Interviewer: What is the target, and where does the antibody sit on it?

Designer: It is a DUF4214 domain-containing protein from Sphingomonas. The binder, an antibody Fv, sits across several helices and their adjoining loops, on a surface that mixes small and nonpolar residues with charged ones.

Interviewer: These are the sequences, numbered sequentially along each chain rather than by an antibody scheme.

Target: MSRPFKREAEGSVAKALSYGASDAQALVDVCYHAVLGRAPDPAGLTAYCGMIHDRPDRETLIAMVRSIAMSEEARDYREHHLSAQERSAAR

Starting Fv: VH: EVQLVQSGAEVKKPGASVKVSCKASGYTFTYSSIHWVRQAPGQGLEWIGYIFLPAGFTTYRRKFQGRVTMTADTSTSTVYMELSSLRSEDTAVYYCARYGYPPRGASGFDYWGQGTLVTVSS VL: DVQVTQSPSSLSASVGDRVTITCRSSQSLQDSYGRNYLSWYLHKPGKAPQLLIYEASTLASGVPDRFSGSGSGTDFTLTISSLQPEDFATYYCQQSNYIPFTFGQGTKVEIK

Computed backbone of the complex, before any changes:
Amino acid sequence: MSRPFKREAEGSVAKALSYGASDAQALVDVCYHAVLGRAPDPAGLTAYCGMIHDRPDRETLIAMVRSIAMSEEARDYREHHLSAQERSAAR
Amino acid sequence: EVQLVQSGAEVKKPGASVKVSCKASGYTFTYSSIHWVRQAPGQGLEWIGYIFLPAGFTTYRRKFQGRVTMTADTSTSTVYMELSSLRSEDTAVYYCARYGYPPRGASGFDYWGQGTLVTVSS
Amino acid sequence: DVQVTQSPSSLSASVGDRVTITCRSSQSLQDSYGRNYLSWYLHKPGKAPQLLIYEASTLASGVPDRFSGSGSGTDFTLTISSLQPEDFATYYCQQSNYIPFTFGQGTKVEIK
């Protein structure tokens, strides 16, 4: 994979489809925020974007989402953050 | 306690290969990435590459591309780094290190292996 | 590759001195969320490096508060407010905003 992953401003992601790398970054970014409550770090972003660029198919996207969602960090986020929100809402 | 325990020192001849192991314990092995960093005598720290364990993805610094392979065995919580076509300038202490994340770690190399001396000499 | 350059390369100091080490990056280490991917390590011969500071200014667990980090973007500083005998070591800054990760060349802090 030859595409460099720099932490660019979100504006470069909004450009035309000829910047297909920005689609991968946006997908990884959204998944990290939704599942982990944080932006992706450079190592994670590079890894998942690399996977998507190597095989830009549905199975690879599902594997990425599954990998992030099944992580220990995802379990910790659900247990500490989302459960706390439920308790506060119930009160 | 998070621990990274590396295999012992190696002495190799030029042209040979070396495979260094790094066994992780005290945290979920697939939680983070494992990076390899070396220090040659009289030199600073040099990043070699990493294996991103959640996805099994690897990336290596360009100077090592084609000579280094990083693999993992999830059943034993062990990462391996194999360096081939060894040269005398590859003589160094090789470290594995975990890149952590809050709240269970730091956003940095928060735990390191003890180091493995690899000596390449005729 | 993003270069990080430390200054000075070495220094001599006495116990109790304030020590300041700088790190300059060839590219900004700040992400779009304001995080600065710059870490500081202490390294003694025969031992593994020890993380001191991460994200430019956050003190790592178990590290004494005489260590502090500051800076953003391209310019960063590690400060040791009152040097102790165990602080004579080589210090490295390291950027993790770009792959490949890169270390500074090191700053050796020696006893005067």
């Amino acid at each position: 994979m030859s595409r460099p992953f720099k932490r660019e401003a979100e504006g470069s992601v909004a450009k035309a489809l000829s910047y297909g790398a920005s689609d991968a970054q946006a997908l990884v970014d959204v998944c990290y925020h939704a599942v982990l409550g944080r932006a992706p770090d450079p190592a994670g972003l590079t890894a998942y974007c690399g996977m998507i660029h190597d095989r830009p198919d549905r199975e690879t996207l599902i594997a990425m989402v599954r990998s992030i969602a099944m992580s220990e960090e995802a379990r910790d986020y659900r247990e500490h953050h989302l459960s706390a929100q439920e308790r506060s809402a119930a009160r | 306690e998070v621990q990274l325990v590396q295999s012992g020192a190696e002495v190799k001849k030029p042209g040979a290969s070396v495979k260094v192991s790094c066994k992780a314990s005290g945290y979920t092995f697939t939680y983070s990435s494992i990076h390899w960093v070396r220090q040659a005598p009289g030199q600073g720290l040099e990043w070699i590459g990493y294996i991103f364990l959640p996805a099994g993805f690897t990336t290596y610094r360009r100077k090592f591309q084609g000579r280094v392979t990083m693999t993992a065995d999830t059943s034993t919580s062990t990462v391996y780094m194999e360096l081939s076509s060894l040269r005398s300038e590859d003589t160094a202490v090789y470290y594995c290190a975990r890149y952590g994340y809050p709240p269970r770690g730091a956003s940095g190399f928060d735990y390191w292996g003890q180091g493995t001396l690899v000596t390449v000499s005729s | 590759d993003v270069q990080v350059t430390q200054s000075p390369s070495s220094l001599s100091a006495s116990v109790g001195d304030r020590v300041t080490i700088t790190c300059r990056s060839s590219q900004s280490l700040q992400d779009s969320y304001g995080r600065n991917y710059l870490s500081w390590y202490l390294h003694k011969p025969g031992k593994a490096p020890q993380l001191l500071i991460y994200e430019a200014s956050t003190l790592a667990s178990g590290v004494p508060d005489r260590f502090s980090g500051s800076g953003s973007g391209t310019d960063f500083t590690l400060t040791i407010s009152s040097l102790q005998p165990e602080d004579f070591a080589t210090y490295y800054c390291q950027q993790s905003n770009y792959i490949p990760f890169t270390f500074g060349q090191g700053t050796k802090v020696e006893i005067k």

How are the variants judged?

Designer: Each is built on the best design so far, the reference, and ranked against it. All structures and changes in binding here are computed predictions, not measurements.

Interviewer: The first variant combines heavy threonine 28 to histidine, heavy phenylalanine 57 to methionine, light tyrosine 33 to leucine and light tyrosine 98 to glutamate. What do the original residues touch?

Designer: Heavy Thr28 hydrogen-bonds to target Glu72, and heavy Phe57 covers target Ala47, Gly50 and Met51. Light Tyr33 hydrogen-bonds to target Asp29 and His33, while light Tyr98 has no lasting contact. The variant ranks far lower, with no reliable placement on the target. Lost hydrogen bonds and aromatic packing may both matter, but no single mutation can be blamed.

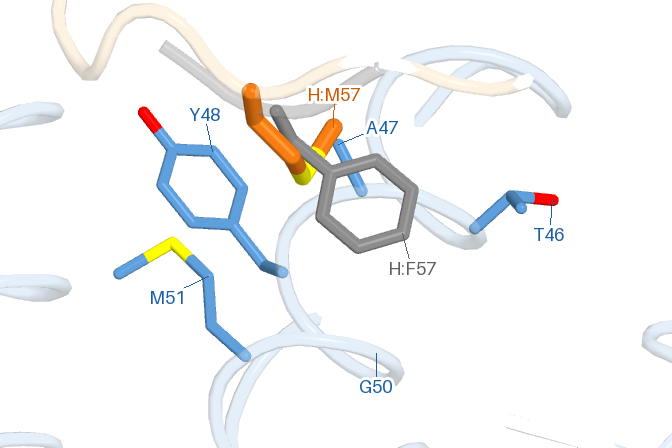
Heavy phenylalanine 57 to methionine, laid onto the reference pose, with the old side chain gray, the new one orange and target residues including Ala47, Gly50 and Met51 blue. Throughout, dashed lines are the polar contacts of just the one model drawn; some don't hold up in repeat predictions, and the text doesn't count them.

Interviewer: What about light isoleucine 99 to leucine?

Designer: Light Ile99 rests against target Thr46. Leucine ranks lower. Its pose is uncertain, so contacts cannot explain this, though the different branching may fit poorly.

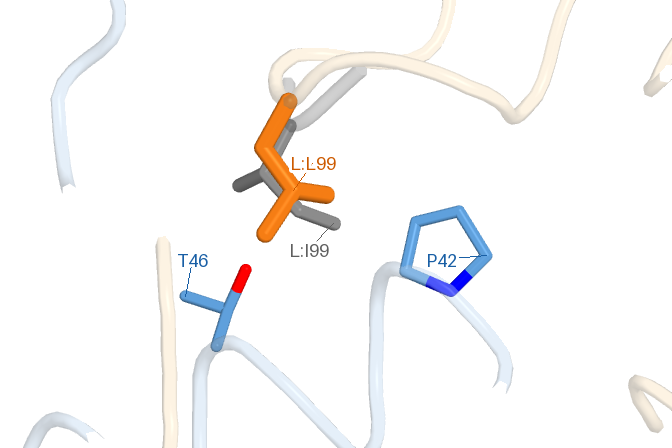
Light isoleucine 99 to leucine, beside target Pro42 and Thr46.

Interviewer: Take heavy threonine 28 to tyrosine, heavy proline 54 to tyrosine, light tyrosine 33 to asparagine and light asparagine 97 to glutamate together.

Designer: Heavy Thr28 and light Tyr33 make the hydrogen bonds already described. The backbone of heavy Pro54 bonds to target Ser67, and light Asn97 grazes target Pro42. This combination ranks far lower and has no dependable pose. The new tyrosines may crowd the interface, or the short asparagine may miss the old partners of light Tyr33.

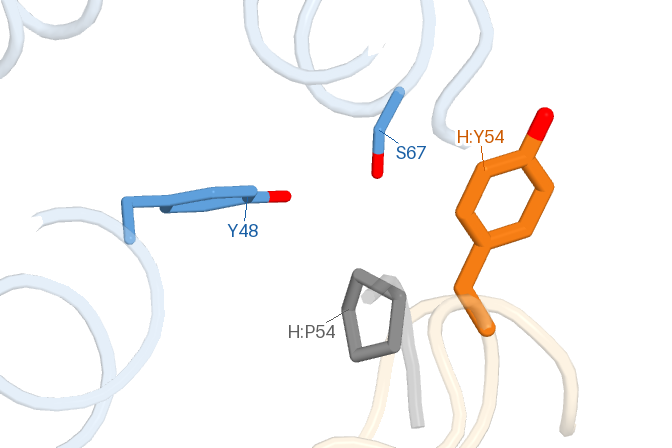
Heavy proline 54 to tyrosine, laid onto the reference pose near target Tyr48 and Ser67.

Interviewer: And light tyrosine 37 to phenylalanine?

Designer: Light Tyr37 lies against target Pro42. Removing its hydroxyl gives a variant that ranks higher and becomes the reference. The ring stays on Pro42 while the pose shifts: light Tyr33 adds packing against target Asp29, and light Arg35 hydrogen-bonds to the backbone of target Pro40. A nonpolar ring plausibly suits the proline and lets its neighbours settle closer.

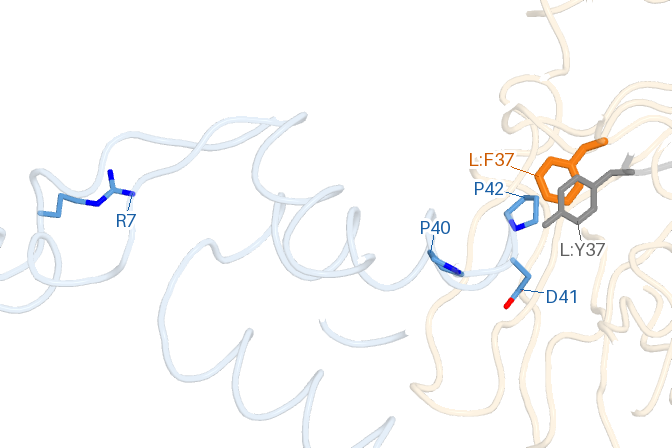
Light tyrosine 37 to phenylalanine, with target Pro40, Asp41 and Pro42.

Interviewer: How does light isoleucine 99 to serine fare?

Designer: This replaces the side chain resting on target Thr46, and it ranks about level, so isoleucine stays. Serine only brushes Thr46, but heavy Tyr31 gains contact with target Glu72 and Glu73, and light Ser96 with target Pro42. Those gains may offset the loss.

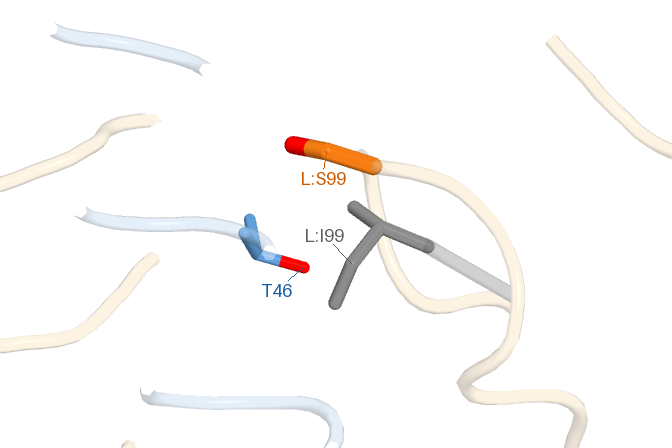
Light isoleucine 99 to serine, beside target Thr46.

Interviewer: Consider heavy phenylalanine 57 to valine, heavy tyrosine 99 to threonine, light tyrosine 33 to leucine and light isoleucine 99 to leucine.

Designer: Heavy Phe57 covers the target helix around Ala47, and heavy Tyr99 skims target Pro42. Light Tyr33 bonds to target Asp29 and His33, and light Ile99 meets target Thr46. The result ranks far lower, without a trustworthy pose. Leucine at light 99 is already unfavorable alone, and removing three aromatic rings probably adds to the cost.

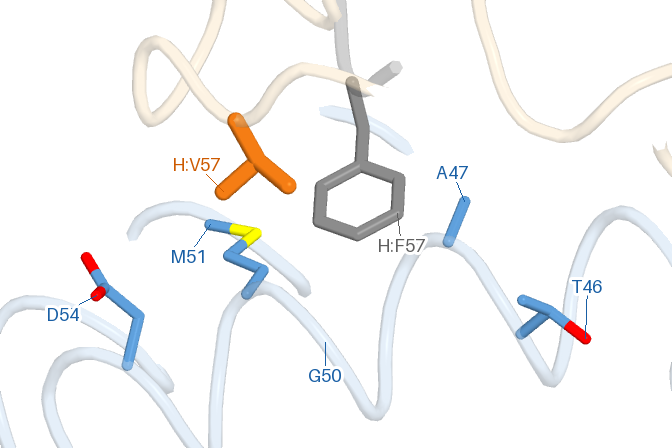
Heavy phenylalanine 57 to valine, with target Ala47, Gly50 and Met51.

Interviewer: What happens with heavy tyrosine 50 to tryptophan?

Designer: In the reference, heavy Tyr50 sits against target Ala43 and hydrogen-bonds to the backbone there and at Ala47. Tryptophan ranks lower. It touches both alanines but makes neither bond, and the pose shifts, costing heavy Pro54 its bond to target Ser67. Extra bulk seems a poor substitute for the hydroxyl.

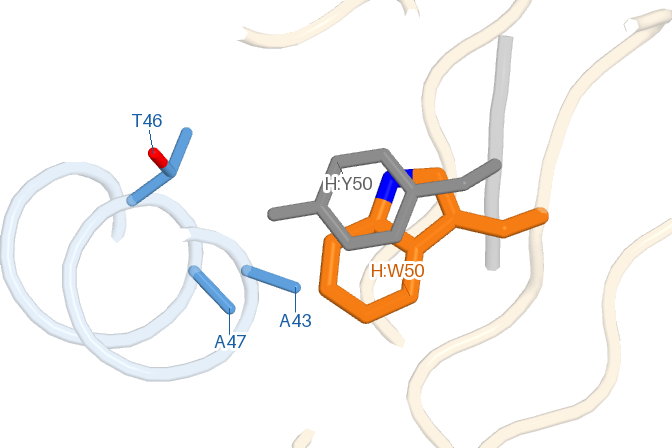
Heavy tyrosine 50 to tryptophan, with target Ala43, Thr46 and Ala47.

Interviewer: Now combine heavy serine 33 to phenylalanine, heavy tyrosine 101 to glutamate, light tyrosine 33 to threonine and light isoleucine 99 to histidine.

Designer: Heavy Ser33 just reaches target Ala43, while heavy Tyr101 contacts target Arg38 and Asp41 and hydrogen-bonds to Glu73. Light Tyr33 holds target Asp29 and His33, and light Ile99 rests on target Thr46. The variant ranks far lower, and its placement is unresolved. Glutamate near acidic residues, crowding at Ala43 or the loss of light Tyr33 could each contribute.

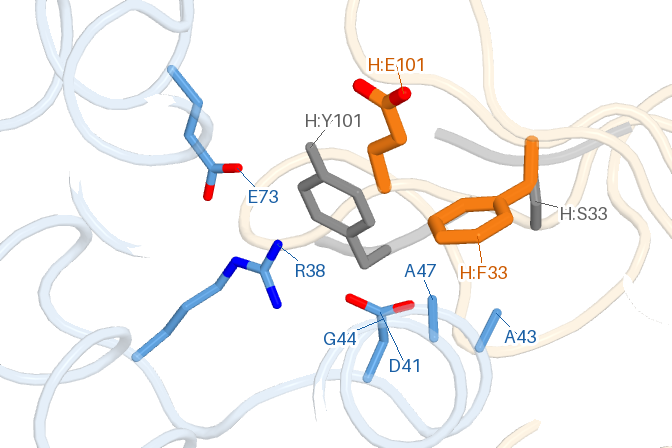
Heavy tyrosine 101 to glutamate and heavy serine 33 to phenylalanine, laid onto the reference pose near target Arg38, Asp41, Ala43 and Glu73.

Interviewer: What about heavy tyrosine 99 to glutamine?

Designer: Heavy Tyr99 makes only glancing contact with target Pro42. Glutamine ranks higher and joins light Phe37 in the reference. It hydrogen-bonds to target Asp41, and a shift in pose brings heavy Tyr31 against target Ser67, Met70 and Ser71, though some other contacts go. A slimmer polar side chain may fit better here, with the new bond perhaps only part of the benefit.

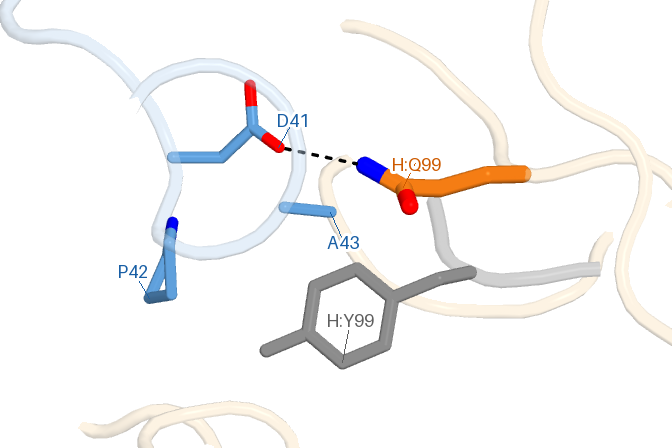
Heavy tyrosine 99 to glutamine, with target Asp41, Pro42 and Ala43.

Interviewer: And light arginine 35 to valine?

Designer: Light Arg35 hydrogen-bonds to the backbone of target Ala39 and Pro40, close to the like charge of target Arg38. With valine, the design ranks lower. The short side chain makes no persistent contact, which suggests that the backbone bonds outweigh any repulsion between the arginines.

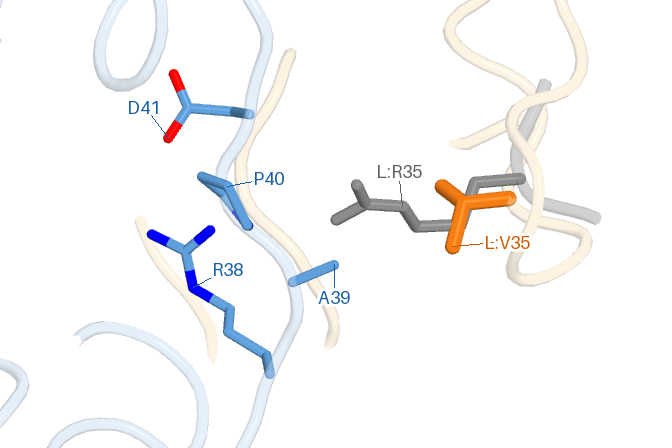
Light arginine 35 to valine, with target Arg38, Ala39 and Pro40.

Interviewer: How about heavy tyrosine 50 to arginine?

Designer: Heavy Tyr50 still lies against target Ala43 and bonds to its backbone. Arginine ranks far lower, with no clear pose to inspect. It can donate hydrogen bonds, but a flexible, charged chain probably cannot replace a ring that holds its hydroxyl in position.

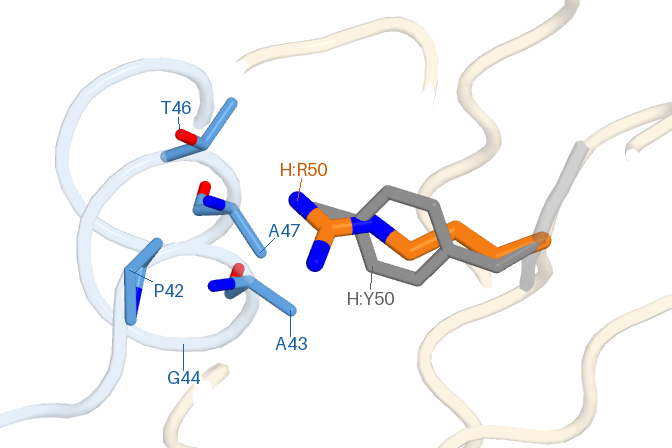
Heavy tyrosine 50 to arginine, laid onto the reference pose near target Ala43, Thr46 and Ala47.

Interviewer: What does light asparagine 97 to aspartate do?

Designer: Light Asn97 has marginal contact with target Pro42. The mutation ranks lower. Aspartate touches Pro42 just as lightly, while heavy Ala55 loses contact with target Ala47 and Tyr48. The local contacts do not explain the drop.

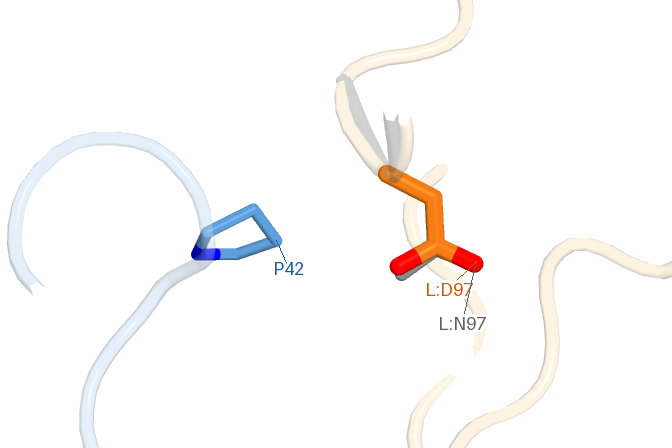
Light asparagine 97 to aspartate, beside target Pro42.

Interviewer: And heavy alanine 55 to tryptophan?

Designer: Heavy Ala55 nestles against target Ala47, Tyr48 and Met51. The ranking is essentially unchanged, so alanine stays. Tryptophan gives up Ala47, keeps the other two and reaches target Ala63 and Ser67. There appears to be room for bulk, but no predicted reward for it.

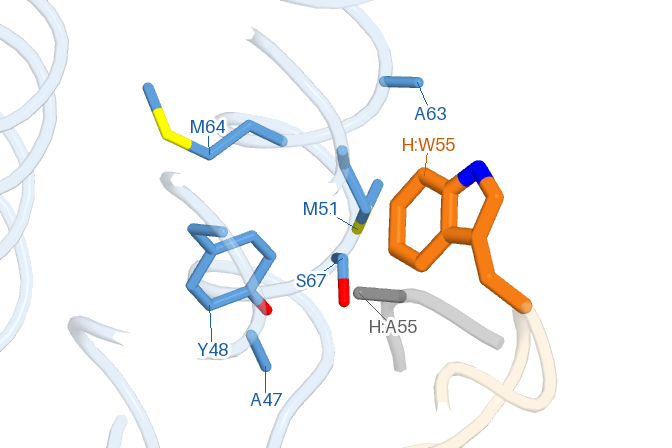
Heavy alanine 55 to tryptophan, with target Tyr48, Met51, Ala63 and Ser67.

Interviewer: How does heavy tyrosine 31 to phenylalanine compare?

Designer: Heavy Tyr31 lies along target Ser67, Met70 and Ser71. Phenylalanine ranks about the same and is not carried forward. It contacts target Ile68 and Ser71, so the hydroxyl seems dispensable.

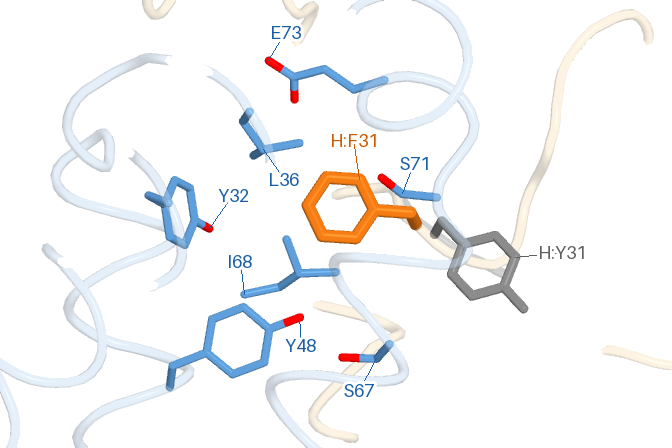
Heavy tyrosine 31 to phenylalanine, with target Ser67, Ile68 and Ser71.

Interviewer: What about heavy tyrosine 101 to valine?

Designer: In this reference, heavy Tyr101 leans on target Glu73. The two designs rank about equally, and the reference stands. Valine only skims target Arg38 and Glu73, while heavy Tyr31 gains a hydrogen bond to the backbone of target Met70. Either the ring adds little or that bond compensates.

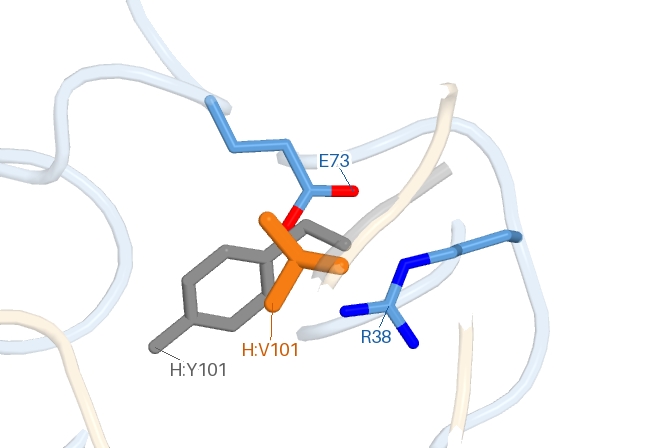
Heavy tyrosine 101 to valine, with target Arg38 and Glu73.

Interviewer: And heavy tyrosine 50 to leucine?

Designer: This replaces the ring and hydroxyl that meet target Ala43, and the variant ranks lower. Leucine hardly reaches Ala43 and its side chain cannot hydrogen-bond, while heavy Phe57 loses contact with target Gly50. Together with tryptophan and arginine, it suggests that this position needs both tyrosine's shape and its hydroxyl.

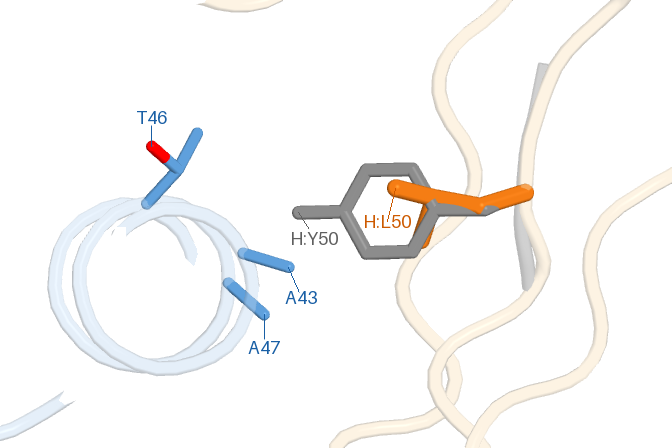
Heavy tyrosine 50 to leucine, with target Ala43, Thr46 and Ala47.

Interviewer: Consider heavy glutamine 99 to tyrosine, heavy arginine 104 to lysine, light phenylalanine 37 to valine and light phenylalanine 101 to glycine.

Designer: Heavy Gln99 bonds to target Asp41, and heavy Arg104 forms a salt bridge with target Asp76. Light Phe37 covers target Asp41 and Pro42, and light Phe101 grazes target Ala43. This set ranks lower. In the shifted pose, heavy Tyr99 meets Ala43 and light Val37 keeps Pro42, but the lysine and glycine have no stable contacts, and heavy Tyr50 loses its backbone bond. Undoing the favorable glutamine may contribute, though the effects cannot be separated.

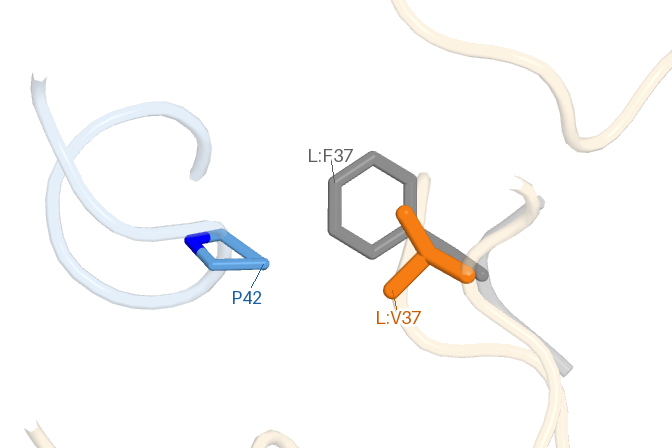
Light phenylalanine 37 to valine beside target Pro42, with the old binder laid onto the new pose.

Interviewer: Take heavy tyrosine 31 to aspartate, heavy glutamine 99 to glutamate, heavy arginine 104 to phenylalanine and heavy phenylalanine 109 to leucine.

Designer: Heavy Tyr31 touches target Ser67, Met70 and Ser71. Heavy Gln99 and Arg104 pair with target Asp41 and Asp76 respectively, and heavy Phe109 has no regular target contact. The variant ranks higher and becomes the reference.

Heavy Asp31 touches target Ser71 and hydrogen-bonds to the backbone of target Glu72. Heavy Phe104 lies across target Glu72, Glu73 and Asp76, while heavy Leu109 stays out of the interface. The new bond and broader packing may outweigh the lost salt bridge and the like charges, with heavy Asp31 near target Glu72 and heavy Glu99 near target Asp41. No one mutation can take the credit.

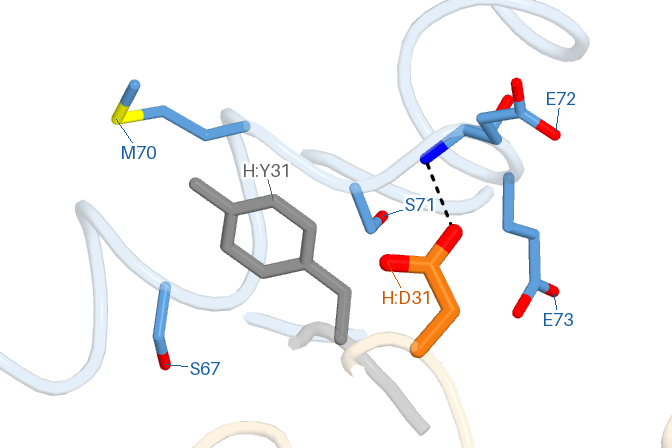
Heavy tyrosine 31 to aspartate, with target Ser67, Met70, Ser71 and Glu72.

Interviewer: Which design ranks highest overall?

Designer: That one, which ranks far higher than the start and has a confidently predicted interface. It differs from the start by light Phe37 and heavy Asp31, Glu99, Phe104 and Leu109.

Final Fv: VH: EVQLVQSGAEVKKPGASVKVSCKASGYTFTDSSIHWVRQAPGQGLEWIGYIFLPAGFTTYRRKFQGRVTMTADTSTSTVYMELSSLRSEDTAVYYCAREGYPPFGASGLDYWGQGTLVTVSS VL: DVQVTQSPSSLSASVGDRVTITCRSSQSLQDSYGRNFLSWYLHKPGKAPQLLIYEASTLASGVPDRFSGSGSGTDFTLTISSLQPEDFATYYCQQSNYIPFTFGQGTKVEIK

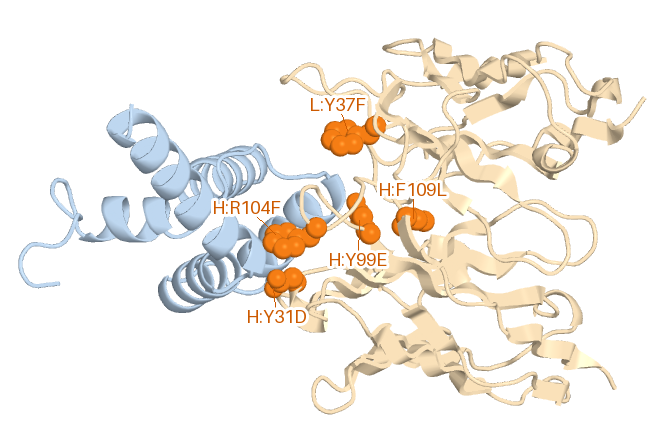
The whole final complex, with the target pale blue, the binder pale orange and the side chains that differ from the start as orange spheres.

Interviewer: So what does this target want from a binder?

Designer: The predictions favor hydrogen bonds to the target backbone from Ala39 to Ala43, supplied by light Arg35 and heavy Tyr50. Beside target Pro42 they favor phenylalanine at light 37, and at heavy 99 a polar side chain slimmer than tyrosine.

The top design also keeps heavy Phe52 and Phe57 on the target helix around Ala47, heavy Thr28 bonded to target Glu72, and light Tyr33 bonded to target Asp29. Every variant lacking that tyrosine ranks far lower, though each carries other mutations too. Heavy Asp31, Glu99, Phe104 and Leu109 are favored only as a group, while heavy 31, 55 and 101 each tolerate a single substitution.

For predicted binding, avoid replacing heavy Tyr50, shortening light Arg35 to valine, or placing leucine at light 99 or aspartate at light 97. Although the site has many acidic residues, the predictions appear to reward close fit and backbone hydrogen bonds more than simple charge matching.